# Nanobody contacts on a DUF427 domain

The target is a DUF427 domain-containing protein from Alphaproteobacteria. Its site spans several strands and their connecting loops, with a mix of aromatic, aliphatic and charged side chains.

Target sequence: MPMSILKIYPAQGTWVVRAGGSVIGESTRALELVQRDWPFVIYFPREDIAGAVLDPSPRKLECDDRGTGEFFHVSSPEGLIENAAYSITAPHDGAEQLKDYLAFDAGKVTVERV

Starting nanobody (VHH): QVQLVESGGGLVQPGGSLRLSCAASGFIFRNSNMNWVRQPPGKGLEWVSGISGKGGRTVYADSVEGRFTIIRDNDKKMVYLQMTSLKTEDTAVYYCAKDPMGFRTRGPDGYEHEGQGTQVTVSS

Predicted structure:
Amino acid sequence: MPMSILKIYPAQGTWVVRAGGSVIGESTRALELVQRDWPFVIYFPREDIAGAVLDPSPRKLECDDRGTGEFFHVSSPEGLIENAAYSITAPHDGAEQLKDYLAFDAGKVTVERV
Amino acid sequence: QVQLVESGGGLVQPGGSLRLSCAASGFIFRNSNMNWVRQPPGKGLEWVSGISGKGGRTVYADSVEGRFTIIRDNDKKMVYLQMTSLKTEDTAVYYCAKDPMGFRTRGPDGYEHEGQGTQVTVSS
């Protein structure tokens, strides 16, 4: 299957990340990654996420269509949520706008538009 | 913590069928894209199929399209891989995997495959 063409747009509106019910980030400057035939992903500017709740993970990120980077654990009032966030530190062509933004695993934390 | 338990593998003749199952826990299943990946003997992980969290989108590797069907049951937190027209090339350990980034991650560091996998052997 050929590499998907990635489309990156400003995400409409205000987006929020919640971990264990607590808001850990809020942005009006998020990016929306749209993939053909697959759900979109929201990327947050790093400064819009509470840095104190992000713990570096030894797990490395390798993604064929976006690049390489790193994972973070997210601290919540109910404990550590392992590998719940990630950042692309060495993006491929077509994904450079996402460099150093943070995205979140929607199966582990809540990402929503308010 | 993410827990994934695969089952349903076995020995089957070429042309045969198997249905693999994966029981998931420790995360919000309906929000997570799920995948099947496999490791053939002496080779690295190979992506097989993916399904979106709501189940509206399915994707397949070219080598299995038309023969394999990925299915999820969000009420039971299960993923299945219905395999038909099996070939000797399909021999591998099959893992279900949670994908934090969406479709098309590669390598073991891109997928959370927490289970032991289930062996599928296609042989005469």
């Amino acid at each position: 299957m050929p590499m998907s063409i990635l489309k990156i747009y400003p995400a409409q509106g205000t987006w929020v990340v919640r971990a264990g019910g607590s808001v850990i980030g809020e942005s009006t400057r998020a990016l929306e990654l749209v993939q053909r035939d697959w759900p979109f992903v929201i990327y947050f500017p790093r400064e819009d996420i509470a840095g104190a709740v992000l713990d570096p993970s030894p797990r490395k990120l390798e993604c064929d269509d976006r690049g390489t980077g790193e994972f973070f654990h997210v601290s919540s009032p109910e404990g550590l949520i392992e590998n719940a966030a990630y950042s692309i530190t060495a993006p491929h062509d077509g994904a450079e706008q996402l460099k150093d933004y943070l995205a979140f695993d929607a199966g582990k934390v809540t990402v929503e538009r308010v | 913590q993410v827990q994934l338990v695969e089952s349903g593998g076995g020995l089957v003749q070429p042309g045969g069928s198997l249905r693999l199952s994966c029981a998931a826990s420790g995360f919000i299943f309906r929000n997570s894209n799920m995948n099947w990946v496999r490791q053939p003997p002496g080779k690295g992980l190979e992506w097989v199929s993916g399904i979106s969290g709501k189940g509206g989108r399915t994707v397949y590797a070219d080598s299995v399209e038309g023969r394999f069907t990925i299915i999820r049951d969000n009420d039971k937190k299960m993923v299945y891989l219905q395999m038909t027209s099996l070939k000797t090339e399909d021999t591998a350990v099959y893992y279900c995997a949670k994908d934090p980034m969406g479709f098309r991650t590669r390598g073991p560091d891109g997928y959370e495959h927490e289970g032991q996998g289930t062996q599928v052997t296609v042989s005469s």

Nothing here comes from an assay: all structures and effects on binding are a model's predictions. Numbering is sequential along each chain, not by an antibody scheme. Each mutant is made from and compared with the reference, the best design so far, and its replacements are carried forward only where stated.

## The binder loops and the charged edge

The first mutant combines N31I, S52G and G102P, and its predicted affinity is greatly diminished versus the starting reference. In the reference, binder Asn31 hydrogen-bonds to the backbone of target Ala106, while binder Ser52 rests against target Trp38 and Pro39. The mutant has no reliable pose. Losing either side chain could matter, as could stiffening the long binder loop with proline.

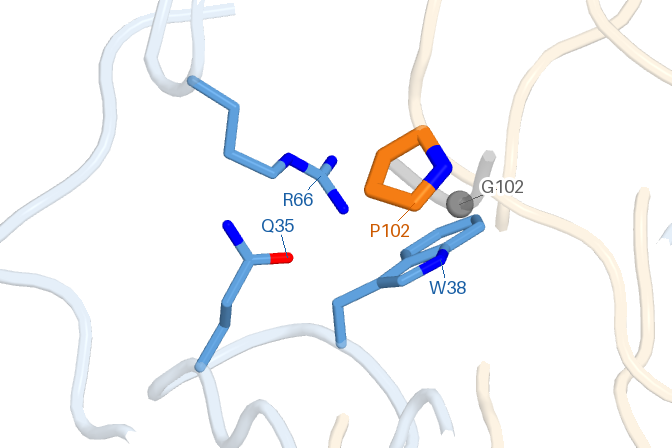
G102P, with the old residue in gray, the new one in orange and target Gln35, Trp38 and Arg66 in blue. These views use one predicted model apiece and draw its polar contacts as dashes; only those that persist from model to model count as bonds in the text.

Taken alone, S32D is expected to bind less tightly than the reference. Binder Ser32 only grazes target Asp105 and Gly107, and the mutant cannot be placed with confidence. Repulsion between the new carboxylate and target Asp105 is a plausible cause.

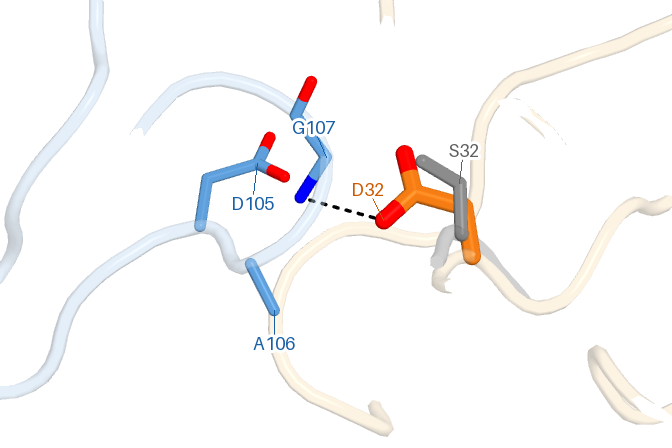
S32D with target Asp105, Ala106 and Gly107.

With S52M, D109S and Y111H, predicted binding weakens. Of the three original binder residues, only Ser52 makes firm contact, against target Trp38 and Pro39. Methionine may crowd that spot, but the pose is uncertain and the replacements cannot be separated.

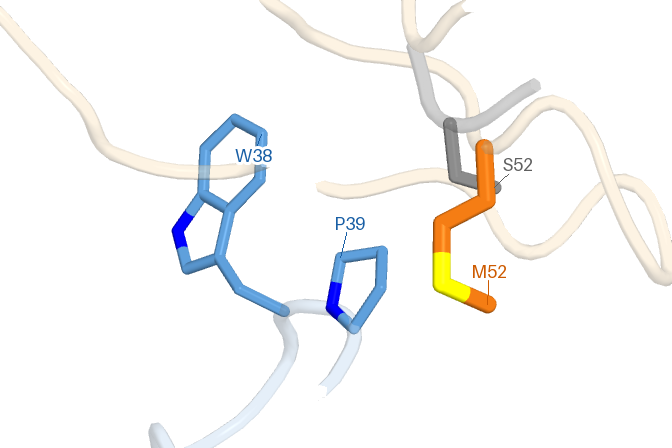
S52M with target Trp38 and Pro39.

Computed affinity after E112T is reduced. Binder Glu112 lies against target Arg59 and forms a salt bridge with target Lys108, whereas threonine merely brushes Arg59. The backbone hydrogen bond from binder Gly110 to that arginine also goes. A negative charge seems to suit this basic pair, despite nearby target Asp105.

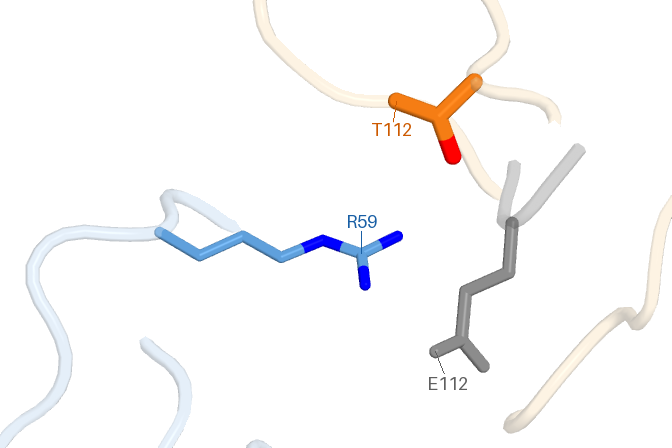
E112T with target Arg59, the old binder laid onto the new pose.

## The target's tryptophan loop and strand backbones

R57F greatly improves predicted affinity and becomes the reference. Binder Arg57 touches target Asp37 and Trp38; phenylalanine keeps both and adds target Pro39. Its flat ring probably suits the nonpolar surface of tryptophan and proline better than a flexible, charged chain does.

The long binder loop also resettles. Its Gly102 gains a backbone hydrogen bond to target Gln35, and its Phe103 moves from target Trp38 to Cys63 and Arg66. Binder Met101 loses its backbone bond to target Arg66, and binder Thr105 leaves target Cys63.

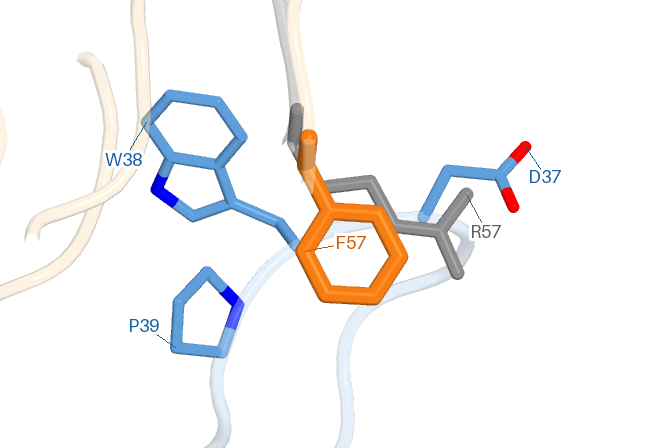
R57F with target Asp37, Trp38 and Pro39.

The mutant with I51N, P108L and G110N is predicted to bind more tightly than the reference, and all three replacements are carried forward. Where binder Gly110 only skims target Arg59, asparagine makes a backbone hydrogen bond to it and also bonds to the backbone of target Glu62. Binder position 51 stays marginal and 108 has no lasting contact. The new bonds are the likeliest explanation, although G110N is not tested alone.

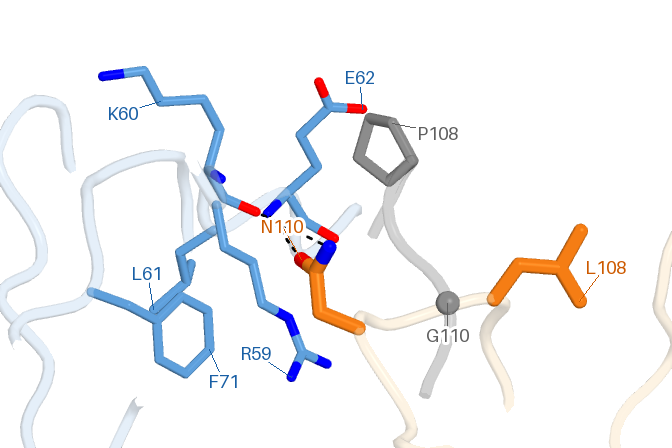
G110N and P108L with target Arg59, Leu61 and Glu62, the old binder laid onto the new pose.

With N51T, G102S and L108I, modelled binding weakens. Binder Gly102 makes backbone hydrogen bonds to target Gln35 and Trp38, and serine keeps only the first. Contacts at the other two positions do not change, so glycine's backbone freedom may be what helps the loop fit.

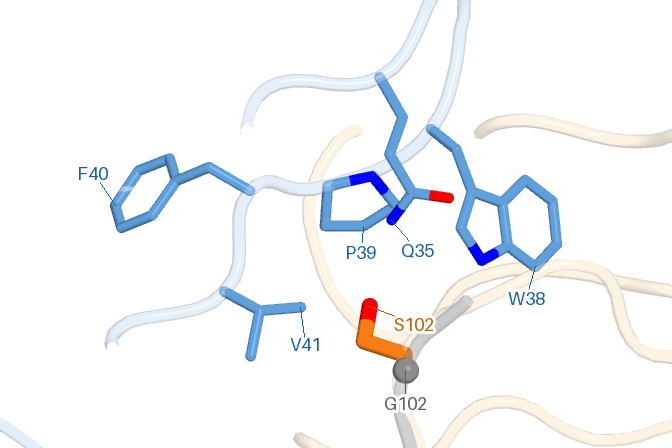
G102S with target Gln35, Trp38, Pro39 and Val41.

Predicted affinity after N33L, K54M and F57K is sharply reduced. Binder Lys57 reaches only target Asp37, giving up Trp38 and Pro39. Binder Leu33 adds contact with that proline, while Met54 loses a faint one. Binder Met101, Gly102 and Arg104 each lose a backbone hydrogen bond, though Arg104 gains a bond to target Ser4. Removing the ring probably contributes.

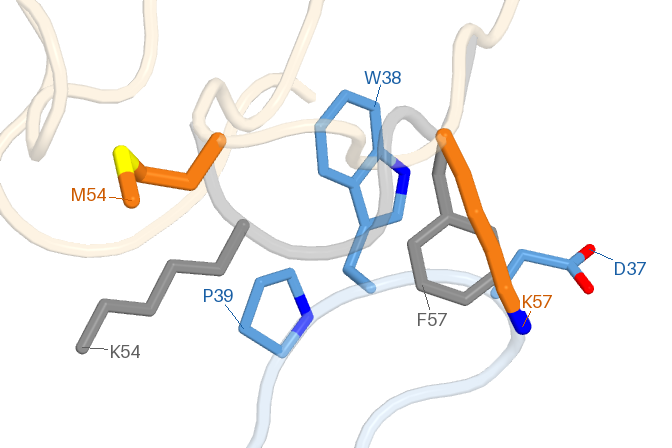
F57K and K54M with target Asp37, Trp38 and Pro39.

F57R, R104F and N110G leave computed affinity far below the reference. Binder Arg57 hardly reaches the tryptophan loop, and Gly110 lacks both of asparagine's hydrogen bonds. Binder Arg104 bonds to target Gln35 and Arg36 and leans on Trp38, whereas phenylalanine simply rests on Gln35. With contacts thinning at all three positions, no single replacement takes the blame.

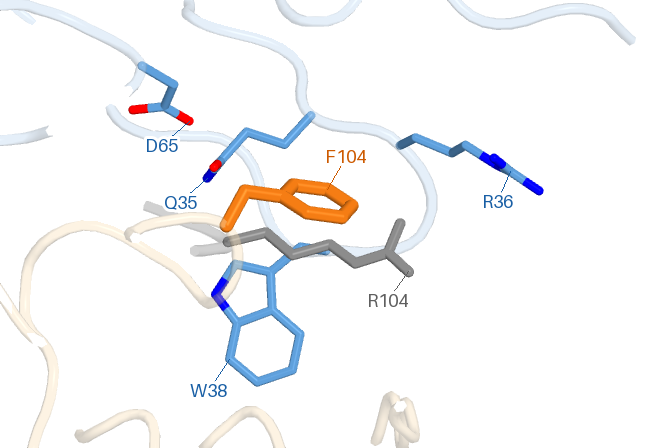
R104F with target Gln35, Arg36, Trp38 and Asp65.

The I28H, K54Y and N110E mutant is expected to bind much less tightly than the reference. Binder positions 28 and 54 keep their contacts, but Glu110 trades two hydrogen bonds for contact with target Glu62. Bringing two acids together may add to the cost.

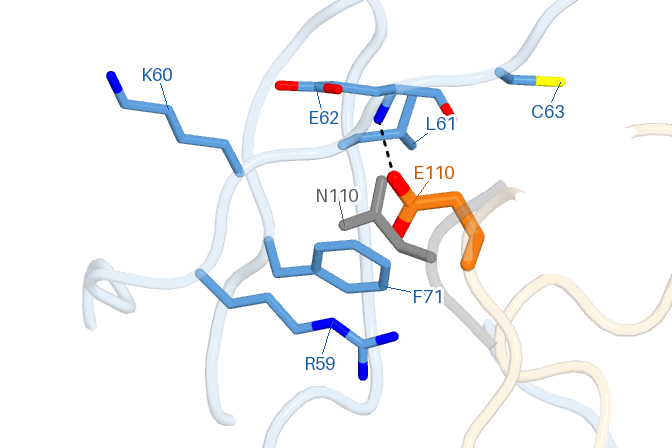
N110E with target Arg59, Leu61, Glu62 and Cys63.

## The central patch and its polar neighbours

With M101F, F103Y and E112D, predicted binding weakens. Binder Phe101 preserves methionine's contacts with target Leu61, Phe71 and Tyr86. Binder Phe103 sits among target Leu33, Tyr43, Cys63, Arg66 and Ile88, while tyrosine lies against Gln35, Asp65 and Arg66, perhaps because its hydroxyl prefers polar surroundings. Binder Asp112 keeps a salt bridge to target Arg59 but loses the one to Lys108, which could also matter.

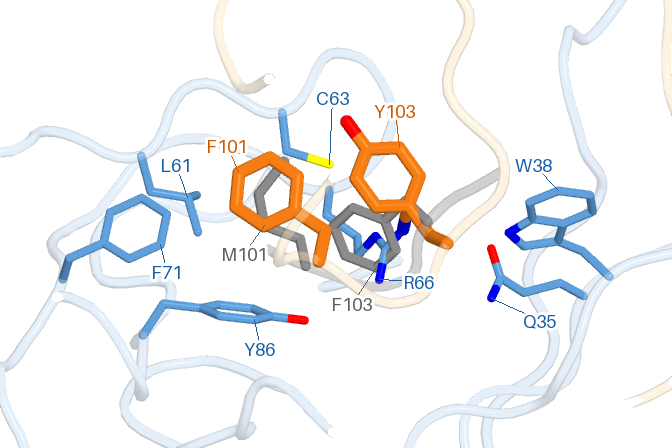
F103Y and M101F with target Gln35, Leu61, Arg66, Phe71 and Tyr86.

Modelled affinity after R104Y is reduced. Tyrosine only grazes target Met1 and Trp38, without arginine's hydrogen bonds to target Gln35 and Arg36, and binder Phe103 slips off target Cys63. Arginine's long, hydrogen-donating side chain appears better suited to reaching the target backbone than a ring.

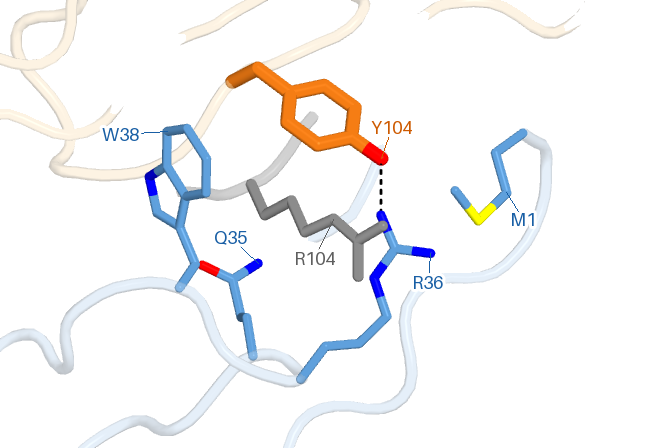
R104Y with target Met1, Gln35, Arg36 and Trp38.

S32R, R104E and E112S greatly diminish predicted affinity, and no dependable pose emerges. The mutant adds bulk beside target Gly107, reverses the charge of binder Arg104 and removes the acid that pairs with target Arg59 and Lys108. Any of these could contribute.

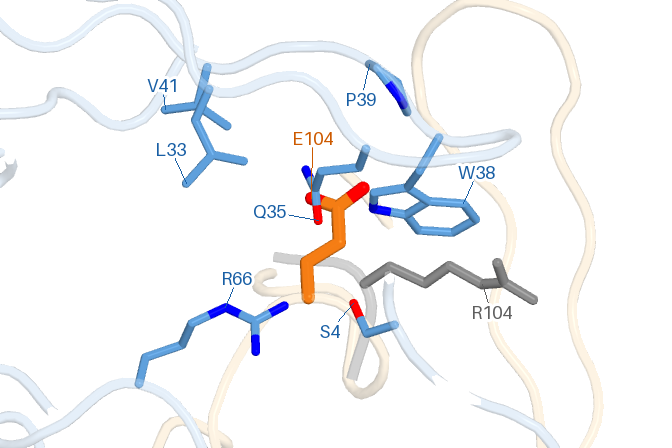
R104E with target Gln35, Trp38 and Arg66, the mutant laid onto the earlier design's pose.

The I28L, N33Y and E112D mutant is predicted to bind far less tightly than the reference. Binder Leu28 keeps the backbone bond to target Gly107, and binder Tyr33 adds target Pro39 to its Trp38 contact. However, binder Asp112 again misses target Lys108, presumably because it is shorter than glutamate, and binder Arg104 loses its bond to target Gln35. These losses may not explain the whole drop.

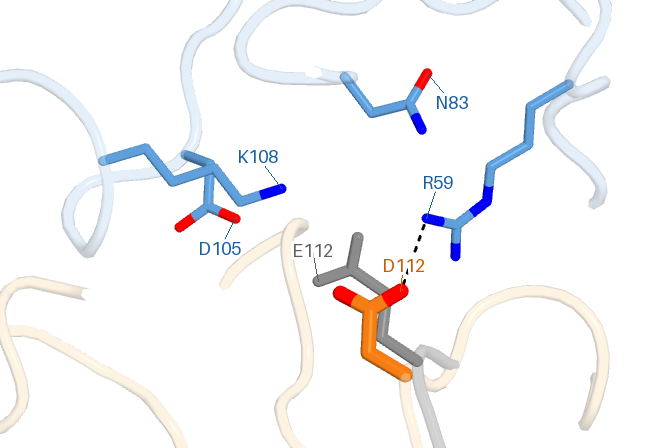
E112D with target Arg59, Asn83, Asp105 and Lys108.

## Around the rim of the site

With R106T, computed binding holds steady, and the reference stays. Binder Arg106 has no stable target contact in this design, and threonine only brushes target Cys63 and Asp65, so little seems at stake. Binder Asn110 gains contact with target Glu62 without evident benefit.

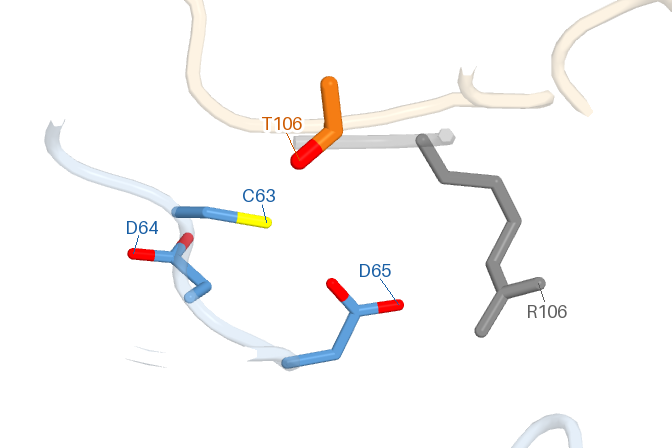
R106T with target Cys63, Asp64 and Asp65, the old binder laid onto the new pose.

Predicted affinity after I28Y, F103L and L108V is essentially unchanged. Binder Tyr28 keeps the bond to target Gly107 and extends over target Lys108 and Val109. Binder Leu103 retains only target Arg66 of phenylalanine's partners, and binder Val108 makes no steady contact. A gain and a loss may cancel, or neither may matter much.

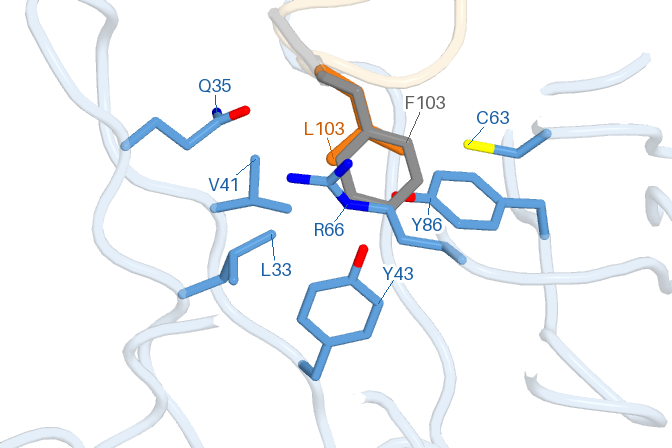
F103L with target Leu33, Tyr43, Cys63 and Arg66.

S32N, F57I and N110Y put modelled affinity far below the reference. They remove both the ring against target Trp38 and the amide that bonds to target Glu62. Since the mutant cannot be placed reliably, its contacts cannot show which replacement costs most.

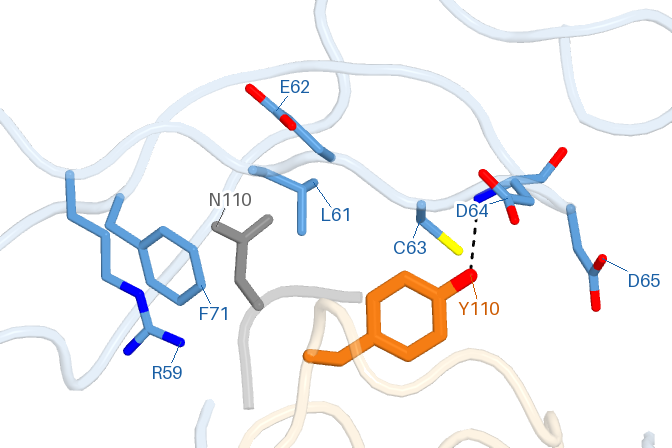
N110Y with target Arg59, Leu61, Glu62 and Cys63.

Taken alone, R106Y is expected to bind less tightly than the reference. Tyrosine makes glancing contact with target Met1 and Asp64, while binder Arg104 loses its backbone bond to target Gln35. As threonine is tolerated here, the bulky ring may disturb the loop indirectly.

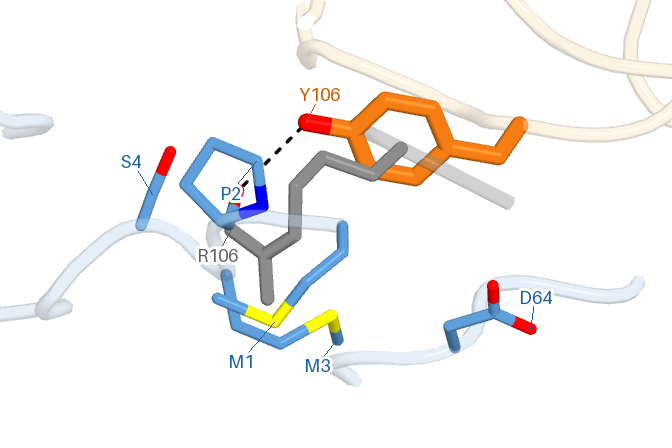
R106Y with target Met1, Pro2, Met3, Ser4 and Asp64.

With F57R, predicted binding weakens sharply. Arginine still touches target Asp37 and Trp38, and even forms a salt bridge with the aspartate, but it loses target Pro39. Covering the nonpolar rings appears to be worth more than that charge pair.

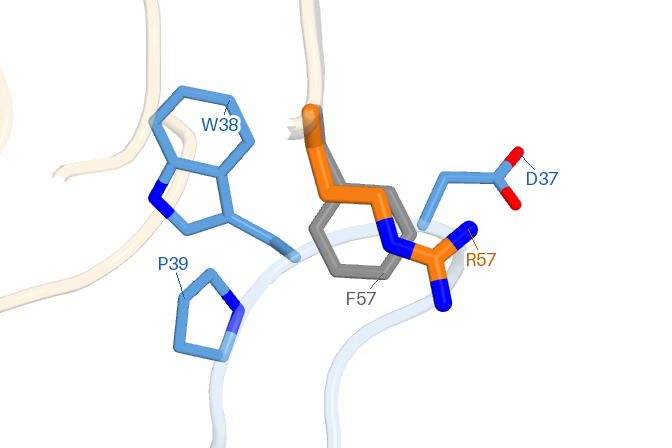
F57R with target Asp37, Trp38 and Pro39.

## The whole interface

The best design carries I51N, R57F, P108L and G110N. It is predicted to bind far better than the starting nanobody, with a confidently modelled interface.

Final sequence: QVQLVESGGGLVQPGGSLRLSCAASGFIFRNSNMNWVRQPPGKGLEWVSGNSGKGGFTVYADSVEGRFTIIRDNDKKMVYLQMTSLKTEDTAVYYCAKDPMGFRTRGLDNYEHEGQGTQVTVSS

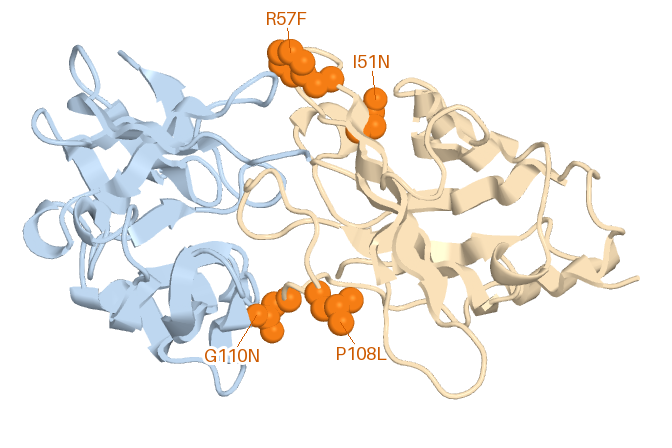
The final complex, with the target in pale blue, the binder in pale orange and side chains that differ from the start as orange spheres.

The predictions most clearly favor phenylalanine at binder position 57, against target Trp38 and Pro39. Single replacements also support binder Arg104, bonding to target Gln35 and Arg36, and binder Glu112, long enough to pair with both target Arg59 and Lys108.

Combined replacements suggest, less firmly, keeping binder Gly102 and Asn110 for their hydrogen bonds. Nonpolar side chains at binder positions 101 and 103 cover the central patch, although leucine at 103 is tolerated in one combination. Binder position 28 holds its backbone bond to target Gly107 with every side chain tried.

The predictions disfavor a basic residue at binder position 57, an acid at 32, tyrosine at 104 or 106, and a shorter or uncharged side chain at 112.